Substitutions in a minibinder against an MXAN-0049 immunity domain protein

The target was an Immunity MXAN-0049 protein domain-containing protein from Phyllobacteriaceae. Its site combined strands open to backbone hydrogen bonding with neighboring loops and helices bearing aromatic, aliphatic and charged side chains.

Target sequence: MVTDRYPELEKMLDAGARRIPWWRRPIKALHVTETDDRQTRRTVDAPWMGSHGLVVKPAARAVLEPLFGAAAQFVPVRGTPYPGLDYVHVHHLVNVLDEERSEIVYFTPGADILEITRHVFLPEIASAGPVFKLSRLPRGSIFLRDDVVEAILTSNLTGFAFEKVWSNVE

The starting 65-residue minibinder: PPKLTIYKAALPPSFPGVKIIRVRITLKPGTTLERDIMEAEADVRVAFIDAEHVNHEVESVEEIP

This is the structural model for those sequences.
């Protein structure tokens, strides 16, 4: 059974397109426990690179903040053994998914999206900007334009992984 | 037209210091999905999944082989 154990985190995720206000900072962290690897987990610049959340160290923030611009807010995280962690709140939501051409699993009987197994984007994707989330899934995946990904990959940062999901050529 | 490629943030397949587990997530009214997540994300993942699917309460999260 799932409970509302973390109401502050739920309210951060519910912010959607809104900025997280200063009185909700710093975010009380869920523990980043190092259960299996006592050294290498602490050396990466993005120790939390999940499908829905991104937590970064100061070196990663220094690269990402100018790249993400107004699309994201870097919110301090406390209650971890690592100083200087920020949660990356992407609040730029865009309606650019082509739901007719994408392969989508929906909840039954509702129209809510359960999973997108193949992404197709509308032409408006050209104006989506450097980083965004889908307006249909405000708590969902972080999407990035190729130039932003290239900039991150050519930096000296560690702990990032990206999956190509769509291209307008071939 | 100029080439444009869109990526999403992804779990690294071999990310040093991160244990990846596979989970089965059951949502009401019994819909299931399977995902790879970070083990440390398990409690946060439940909150994220519950938040992502605000109309569909997470019933359970079960690690699978």
């Amino acid at each position: 059974m799932v409970t509302d154990r973390y109401p502050e985190l739920e309210k951060m995720l519910d912010a959607g397109a809104r900025r997280i206000p200063w009185w909700r900072r710093p975010i009380k962290a869920l523990h980043v426990t190092e259960t299996d690897d006592r050294q290498t987990r602490r050396t990466v610049d993005a120790p939390w690179m999940g499908s829905h959340g991104l937590v970064v160290k100061p070196a990663a923030r220094a690269v990402l903040e100018p790249l993400f611009g107004a699309a994201a807010q870097f919110v301090p995280v406390r209650g971890t053994p690592y100083p200087g962690l920020d949660y990356v709140h992407v609040h730029h939501l865009v309606n650019v998914l082509d739901e007719e051409r994408s392969e989508i699993v929906y909840f039954t009987p509702g129209a809510d999206i359960l999973e997108i197994t193949r992404h197709v984007f509308l032409p408006e994707i050209a104006s989506a900007g450097p980083v965004f989330k889908l307006s249909r899934l405000p708590r969902g995946s972080i999407f990035l334009r190729d130039d932003v990904v290239e900039a991150i990959l050519t930096s000296n940062l560690t702990g990032f992984a990206f999956e190509k999901v769509w291209s307008n050529v071939e | 037209p100029p080439k444009l490629t869109i990526y999403k943030a992804a779990l690294p397949p071999s990310f040093p210091g991160v244990k990846i587990i596979r989970v089965r997530i059951t949502l009401k009214p019994g819909t299931t999905l399977e995902r790879d997540i970070m083990e440390a994300e398990a409690d946060v993942r439940v909150a994220f999944i519950d938040a992502e699917h605000v109309n569909h309460e997470v019933e359970s999260v079960e690690e699978i082989p």

All structures here were computed, and every effect on binding was judged from a prediction model's scoring of the interface, not from experiment.

In the starting complex, the binder's first strand, Thr5 to Ala10, paired with target segments around Leu144 and Glu163. Its helix lay near target Val2, Leu13 and Trp48, and the following loop reached target Phe107 and Asp112. Each mutant was built from the current lead, the best design up to that point, and compared with it.

Ala51→Phe, in the binder's helix, ranked about the same as the start and was not kept. Alanine had touched target Leu13 and Arg139, with a backbone hydrogen bond to the latter. Phenylalanine retained only the packing against Arg139, so its larger ring found no additional steady partner.

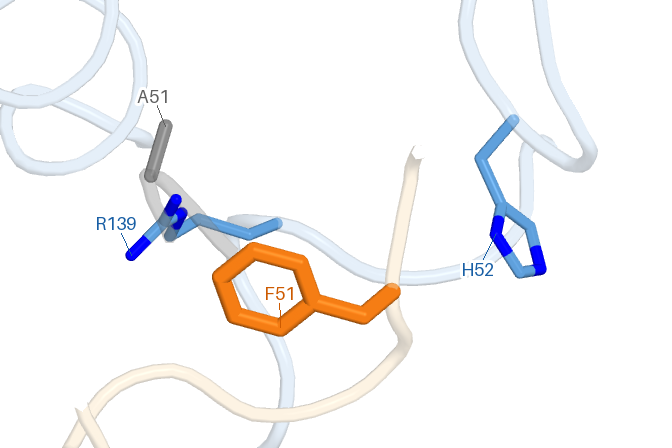
Ala51→Phe, with the old side chain in gray, the new one in orange and target His52 and Arg139 in blue. Throughout, dashed lines are the polar contacts of just the one model drawn; the text follows the consensus of the predictions, so the two can differ.

Glu41→Ile, in the loop before the helix, was predicted to improve binding, and this mutant became the current lead. Glutamate had rested against target Trp48, whereas isoleucine only grazed target Leu114. The binder shifted, bringing its Ile49 against Trp48 and drawing its Leu27 and Thr31 off target Phe107. The gain may have come from this repositioning, since isoleucine itself touched so little.

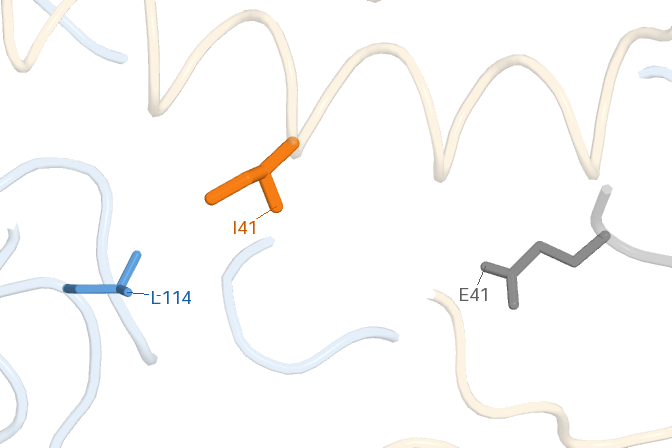
Glu41→Ile near target Leu114, with the old binder overlaid on the new pose.

Ile49→Met, in the helix, left the ranking essentially unchanged, and isoleucine stayed. It had contacted target Val32 and Trp48, while the more flexible methionine merely brushed target Gly50. In the shifted pose binder Leu11 reached Trp48, perhaps offsetting the loss.

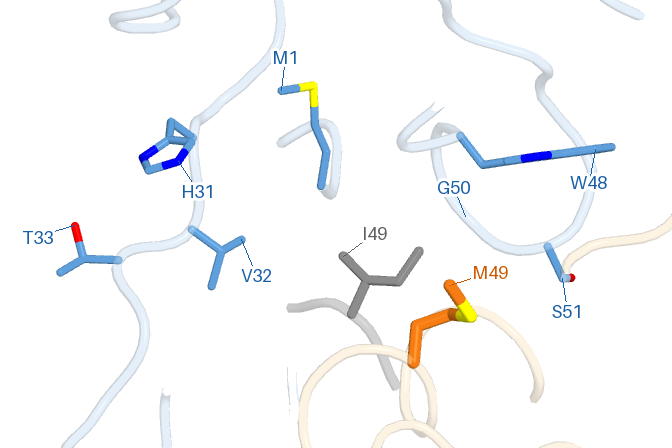
Ile49→Met among target residues including Val32, Trp48 and Gly50.

Ile6→Arg with Lys8→Ile, both in the first strand, made the binder far less likely to bind, by the model. Ile6 had nestled among target Phe121, Ile125, Phe143, Val165 and Trp166, and Lys8 had lain against target Ser141, Phe143, Glu163 and Val165. The mutant could not be placed reliably. Putting a charge into a hydrophobic cluster was a plausible cause, but the two substitutions were not separated.

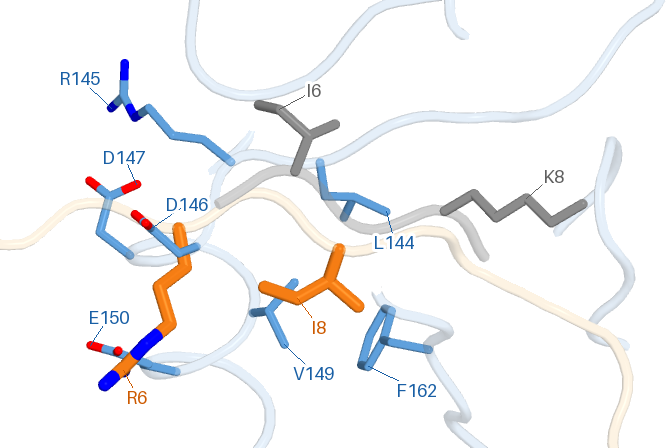
Ile6→Arg and Lys8→Ile laid onto the earlier pose, near target Leu144, Arg145, Asp146 and Phe162.

Tyr7→Val, in the same strand, ranked worse. Tyrosine had spread across target Asp146, Val149, Phe162, Glu163 and Lys164 while its backbone bonded to target Leu144. With valine, the binder's placement became uncertain. Valine suits strands well, but it was probably too short to cover this surface.

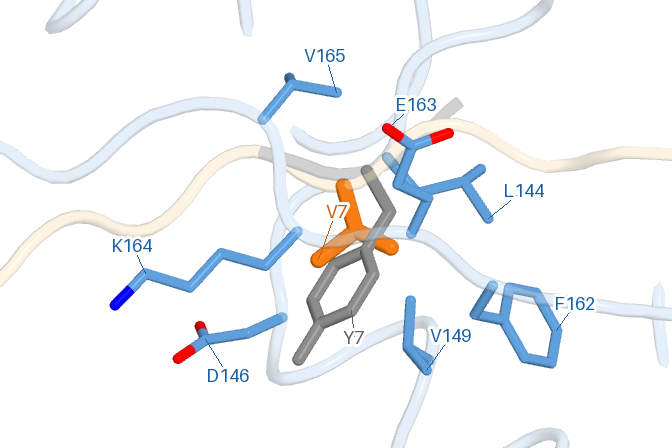
Tyr7→Val with target Asp146, Val149, Phe162 and Lys164.

Lys8→Tyr, one position along, was inferior by the score. Tyrosine kept lysine's partners and even added a hydrogen bond to target Glu163. However, the pose moved, and packing was lost between binder Ala10 and target Ala161 and between binder Ile49 and target Trp48. Accommodating the rigid ring may have cost more than the new bond returned.

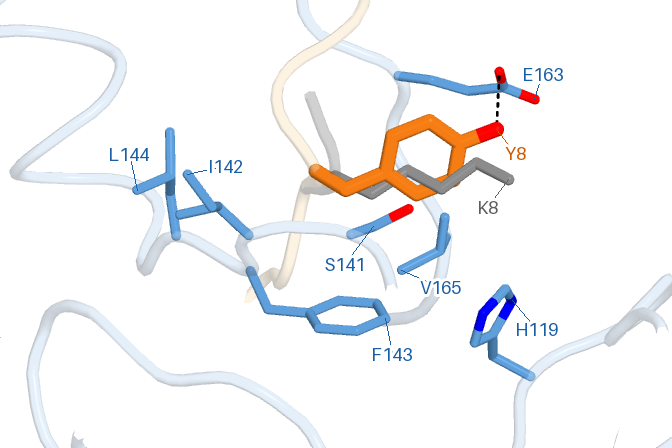
Lys8→Tyr beside target Ser141, Phe143, Glu163 and Val165.

Pro16→Ser, in the loop after the first strand, was predicted to leave binding much as it was, so the current lead stood. Proline had only skimmed target Thr40, and serine had no consistent partner, as might be expected at a peripheral position.

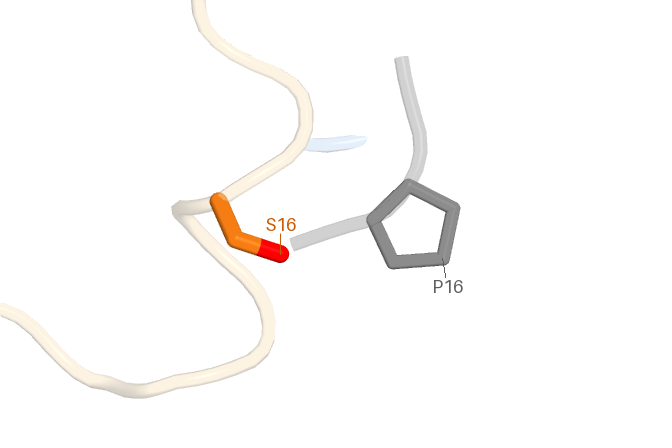
Pro16→Ser in overlaid binders, with no target residue close enough to be drawn.

Leu27→Trp, in the second strand, together with Ile41→Glu in the loop, ranked better and gave the next lead. Leucine had made no lasting contact, but the larger indole reached target Phe107 and Leu114. Position 41 traded a faint contact with Leu114 for one with target His31, and in the shifted pose binder Pro29 and Thr31 met target Pro109 and Phe107, respectively. Because Glu41 was the original residue, this mutant differed from the start only by Trp27, which therefore accounted for its advantage over the start, probably by covering that hydrophobic patch.

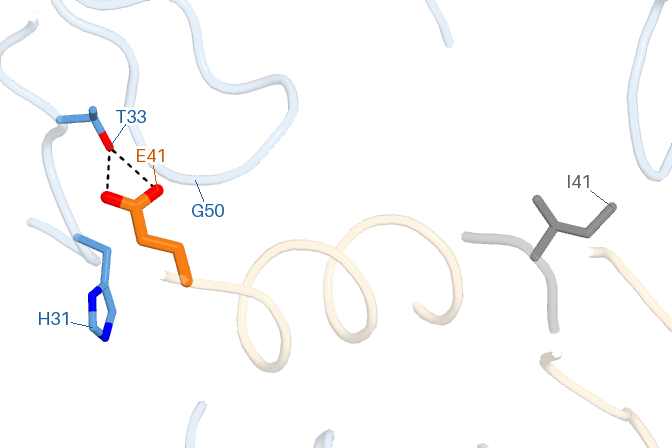
Ile41→Glu in overlaid binders, near target His31, Thr33 and Gly50.

Val54→Pro, in the loop after the helix, was about level by the score and was not adopted. Both residues leaned against target Arg139, and no other contact changed.

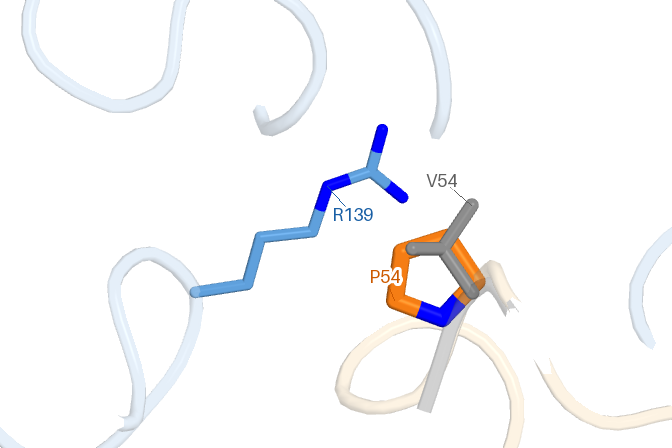
Val54→Pro next to target Arg139.

Thr5→Tyr in the first strand, paired with Glu52→Gln in the helix, was predicted to impair binding severely. Threonine had hydrogen-bonded to target Asp146 and Ser167. Tyrosine instead took the very contacts that had belonged to binder Tyr7, suggesting that the strand had slipped by two residues. Gln52 turned a glancing contact with target His52 into a hydrogen bond, though its separate effect could not be read from this pair.

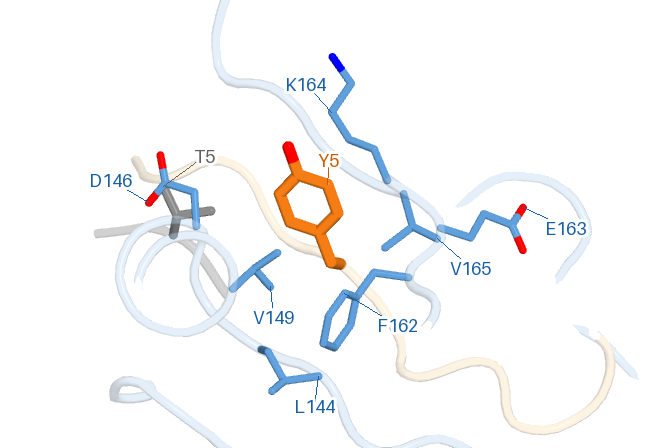
Thr5→Tyr in overlaid binders, with target Leu144, Asp146, Val149 and Phe162.

Tyr7→Phe, also in that strand, ranked about equally, and tyrosine was retained. Phenylalanine preserved the backbone bond to target Leu144 and all the same packing partners. Set beside the valine mutant, this suggested that the ring mattered and the hydroxyl was dispensable.

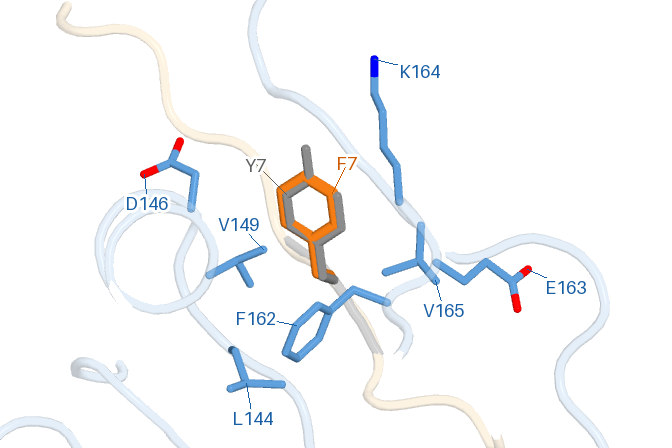
Tyr7→Phe with target Leu144, Val149, Phe162 and Lys164.

Phe15→Pro and Val54→Pro, in separate loops, made the binder far more likely to bind, by the model, and both were carried forward. Phe15 had lain against target Arg41; Pro15 made no regular contact, and binder Glu41 now formed a salt bridge with that arginine. Pro54 still touched target Arg139. Since Val54→Pro alone had been neutral, the gain pointed to Pro15, alone or in concert with Pro54. Removing the ring may have freed the arginine for the salt bridge, or proline may have stiffened the loop.

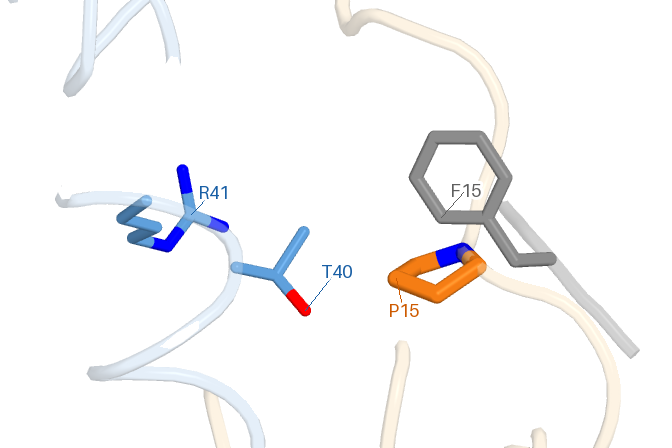
Phe15→Pro near target Thr40 and Arg41.

Thr5→Tyr, this time alone, ranked far worse than the current lead. Tyrosine again occupied the place of binder Tyr7, while binder Lys3 took over threonine's backbone bond to target Asp146. This substitution was thus enough to shift the strand's register, presumably because a second aromatic ring competed for the same site.

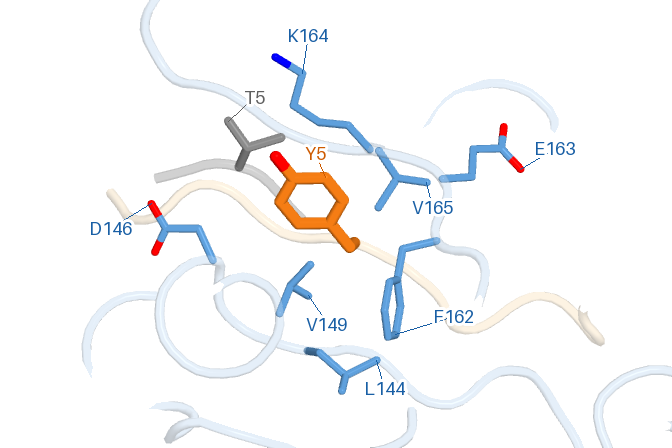
Thr5→Tyr in overlaid binders, near target Asp146, Phe162, Glu163 and Lys164.

Leu33→Phe in the third strand, with Ala40→Ile in the following loop, was markedly inferior by the score. Phenylalanine kept leucine's contact with target Leu114 and added target Val105 and Glu115. Isoleucine reached target Asp36, where alanine had lacked a partner. Meanwhile binder Ala10 lost its packing against target Ala161 and Phe162. The extra bulk may have disturbed the first strand, but neither substitution could be singled out.

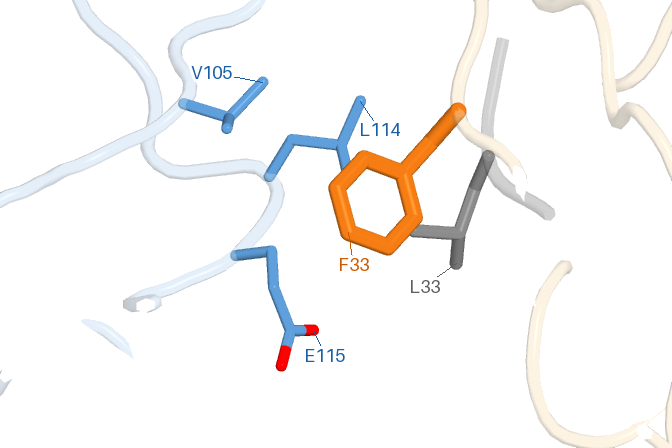
Leu33→Phe with target Val105, Leu114 and Glu115.

His56→Ile, in the loop after the helix, was predicted to impair binding greatly. Both side chains touched target Phe107 and Asp112, but only histidine could hydrogen-bond to the aspartate. The salt bridge from binder Asp43 to target Arg5 also disappeared, as did the bond from binder His53 to the backbone of target Leu114. Facing a carboxylate with a nonpolar group probably contributed to the drop.

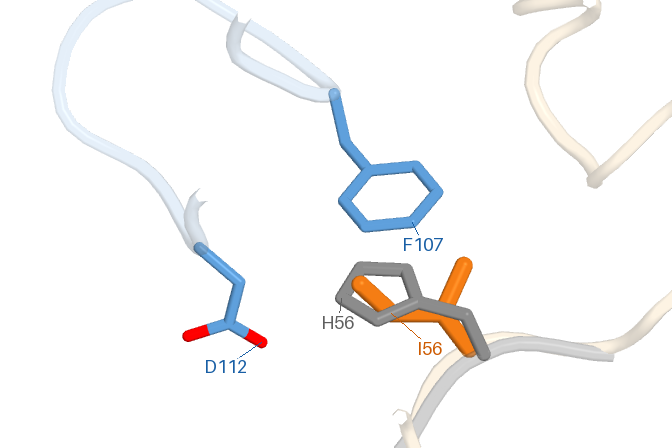
His56→Ile beside target Phe107 and Asp112.

Ile6→Tyr in the first strand, combined with Val46→Trp in the helix, ranked far worse. Tyrosine kept the backbone pairing and bonded to target Gly129, but left target Phe121 and Phe143 for neighbors including Phe132 and Leu144. Tryptophan lost valine's contact with target Val2 and found no replacement. Either ring may have been too large for its position.

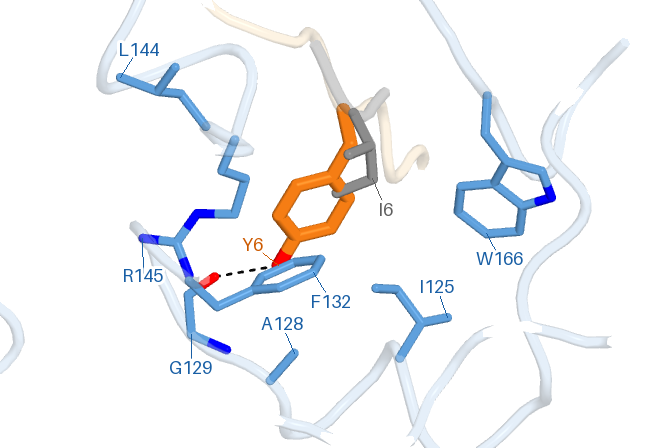
Ile6→Tyr among target Ile125, Gly129, Phe132 and Trp166.

With Lys3→Arg near the binder's amino terminus and Glu41→Leu before its helix, the mutant was much less likely to bind, by the model. Arginine touched target Val169 just as lysine had. Leucine gave up glutamate's salt bridge to target Arg41 and its contact with target Trp48, and the pose shifted, taking binder Trp27 off target Phe107 and Leu114.

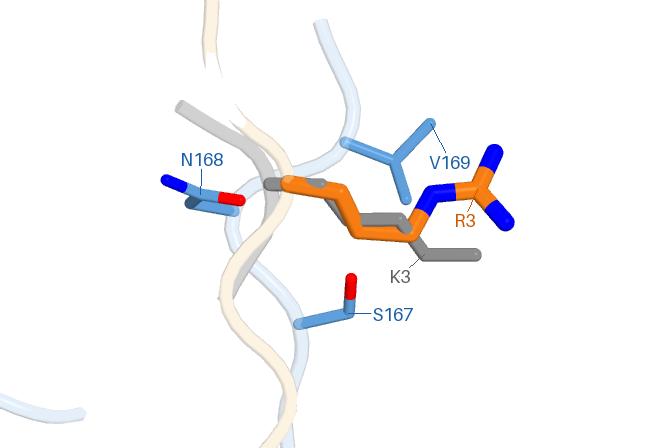
Lys3→Arg alongside target Ser167, Asn168 and Val169.

Glu41→Leu by itself was far inferior by the score. The salt bridge and the contacts of binder Trp27 vanished again, so the drop did not require Arg3. Yet the similarly nonpolar isoleucine had helped here earlier, when glutamate had no salt bridge and Trp27 was absent. The value of Glu41 therefore seemed to depend on the rest of the binder.

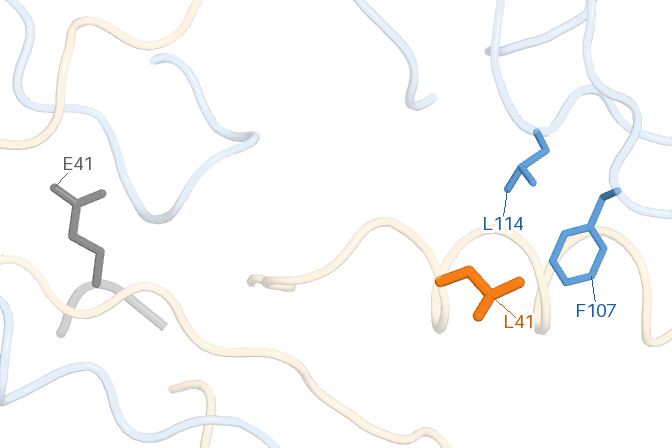
Glu41→Leu in overlaid binders, with target Phe107 and Leu114.

Asp50→Ile, in the helix, was predicted to improve binding and was kept. Aspartate had touched target Val2 and Thr3 and hydrogen-bonded to their backbone, whereas isoleucine simply rested against Thr3. Elsewhere, binder Lys8 exchanged some packing for a salt bridge with target Glu163, and binder Ala9 and Leu11 reached target Trp48. The local contacts did not explain the gain, although isoleucine may have avoided the cost of partly burying a charge.

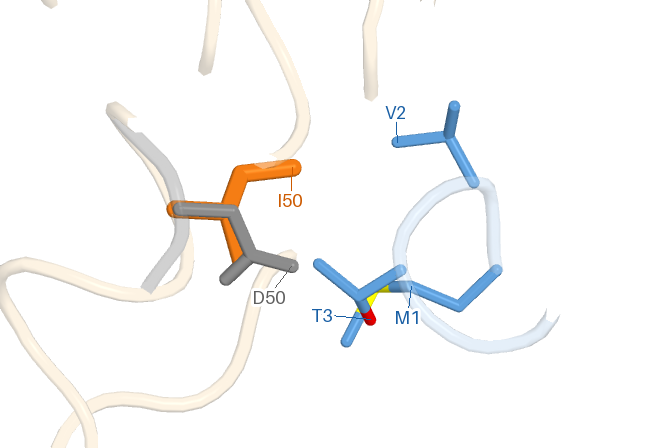
Asp50→Ile near target Met1, Val2 and Thr3.

This last mutant was the best design overall. It carried Phe15→Pro, Leu27→Trp, Asp50→Ile and Val54→Pro, ranked far better than the start and had a confidently predicted interface.

Final sequence: PPKLTIYKAALPPSPPGVKIIRVRITWKPGTTLERDIMEAEADVRVAFIIAEHPNHEVESVEEIP

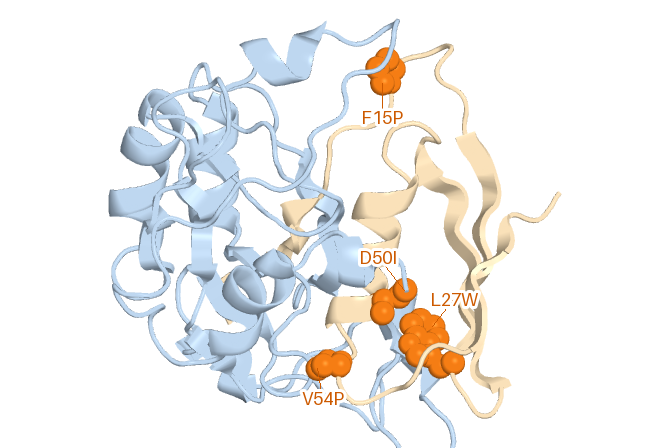
The final complex, with the target in pale blue, the binder in pale orange and side chains differing from the start as orange spheres.

Taken together, the predictions favored a binder whose first strand paired in register with the target's backbone. That strand did best with a small polar threonine at position 5, a branched hydrophobic isoleucine at 6 facing target Phe121, Phe143 and Trp166, an aromatic tyrosine or phenylalanine at 7, and a flexible lysine at 8 near target Glu163.

Beyond the strand, they favored binder Trp27 over target Phe107 and Leu114, a hydrogen-bonding His56 against target Asp112, and isoleucine over aspartate at binder position 50. Binder Glu41 was favored in the company of Pro15, where it could pair with target Arg41. Binder positions 16, 49, 51 and 54 tolerated the single substitutions tried.

The changes to avoid, by these predictions, were tyrosine at binder position 5 or 8, a short side chain at 7, and nonpolar replacements for His56 or a salt-bridged Glu41. Charge or extra bulk at position 6 also looked unfavorable, though it was tested only in double mutants.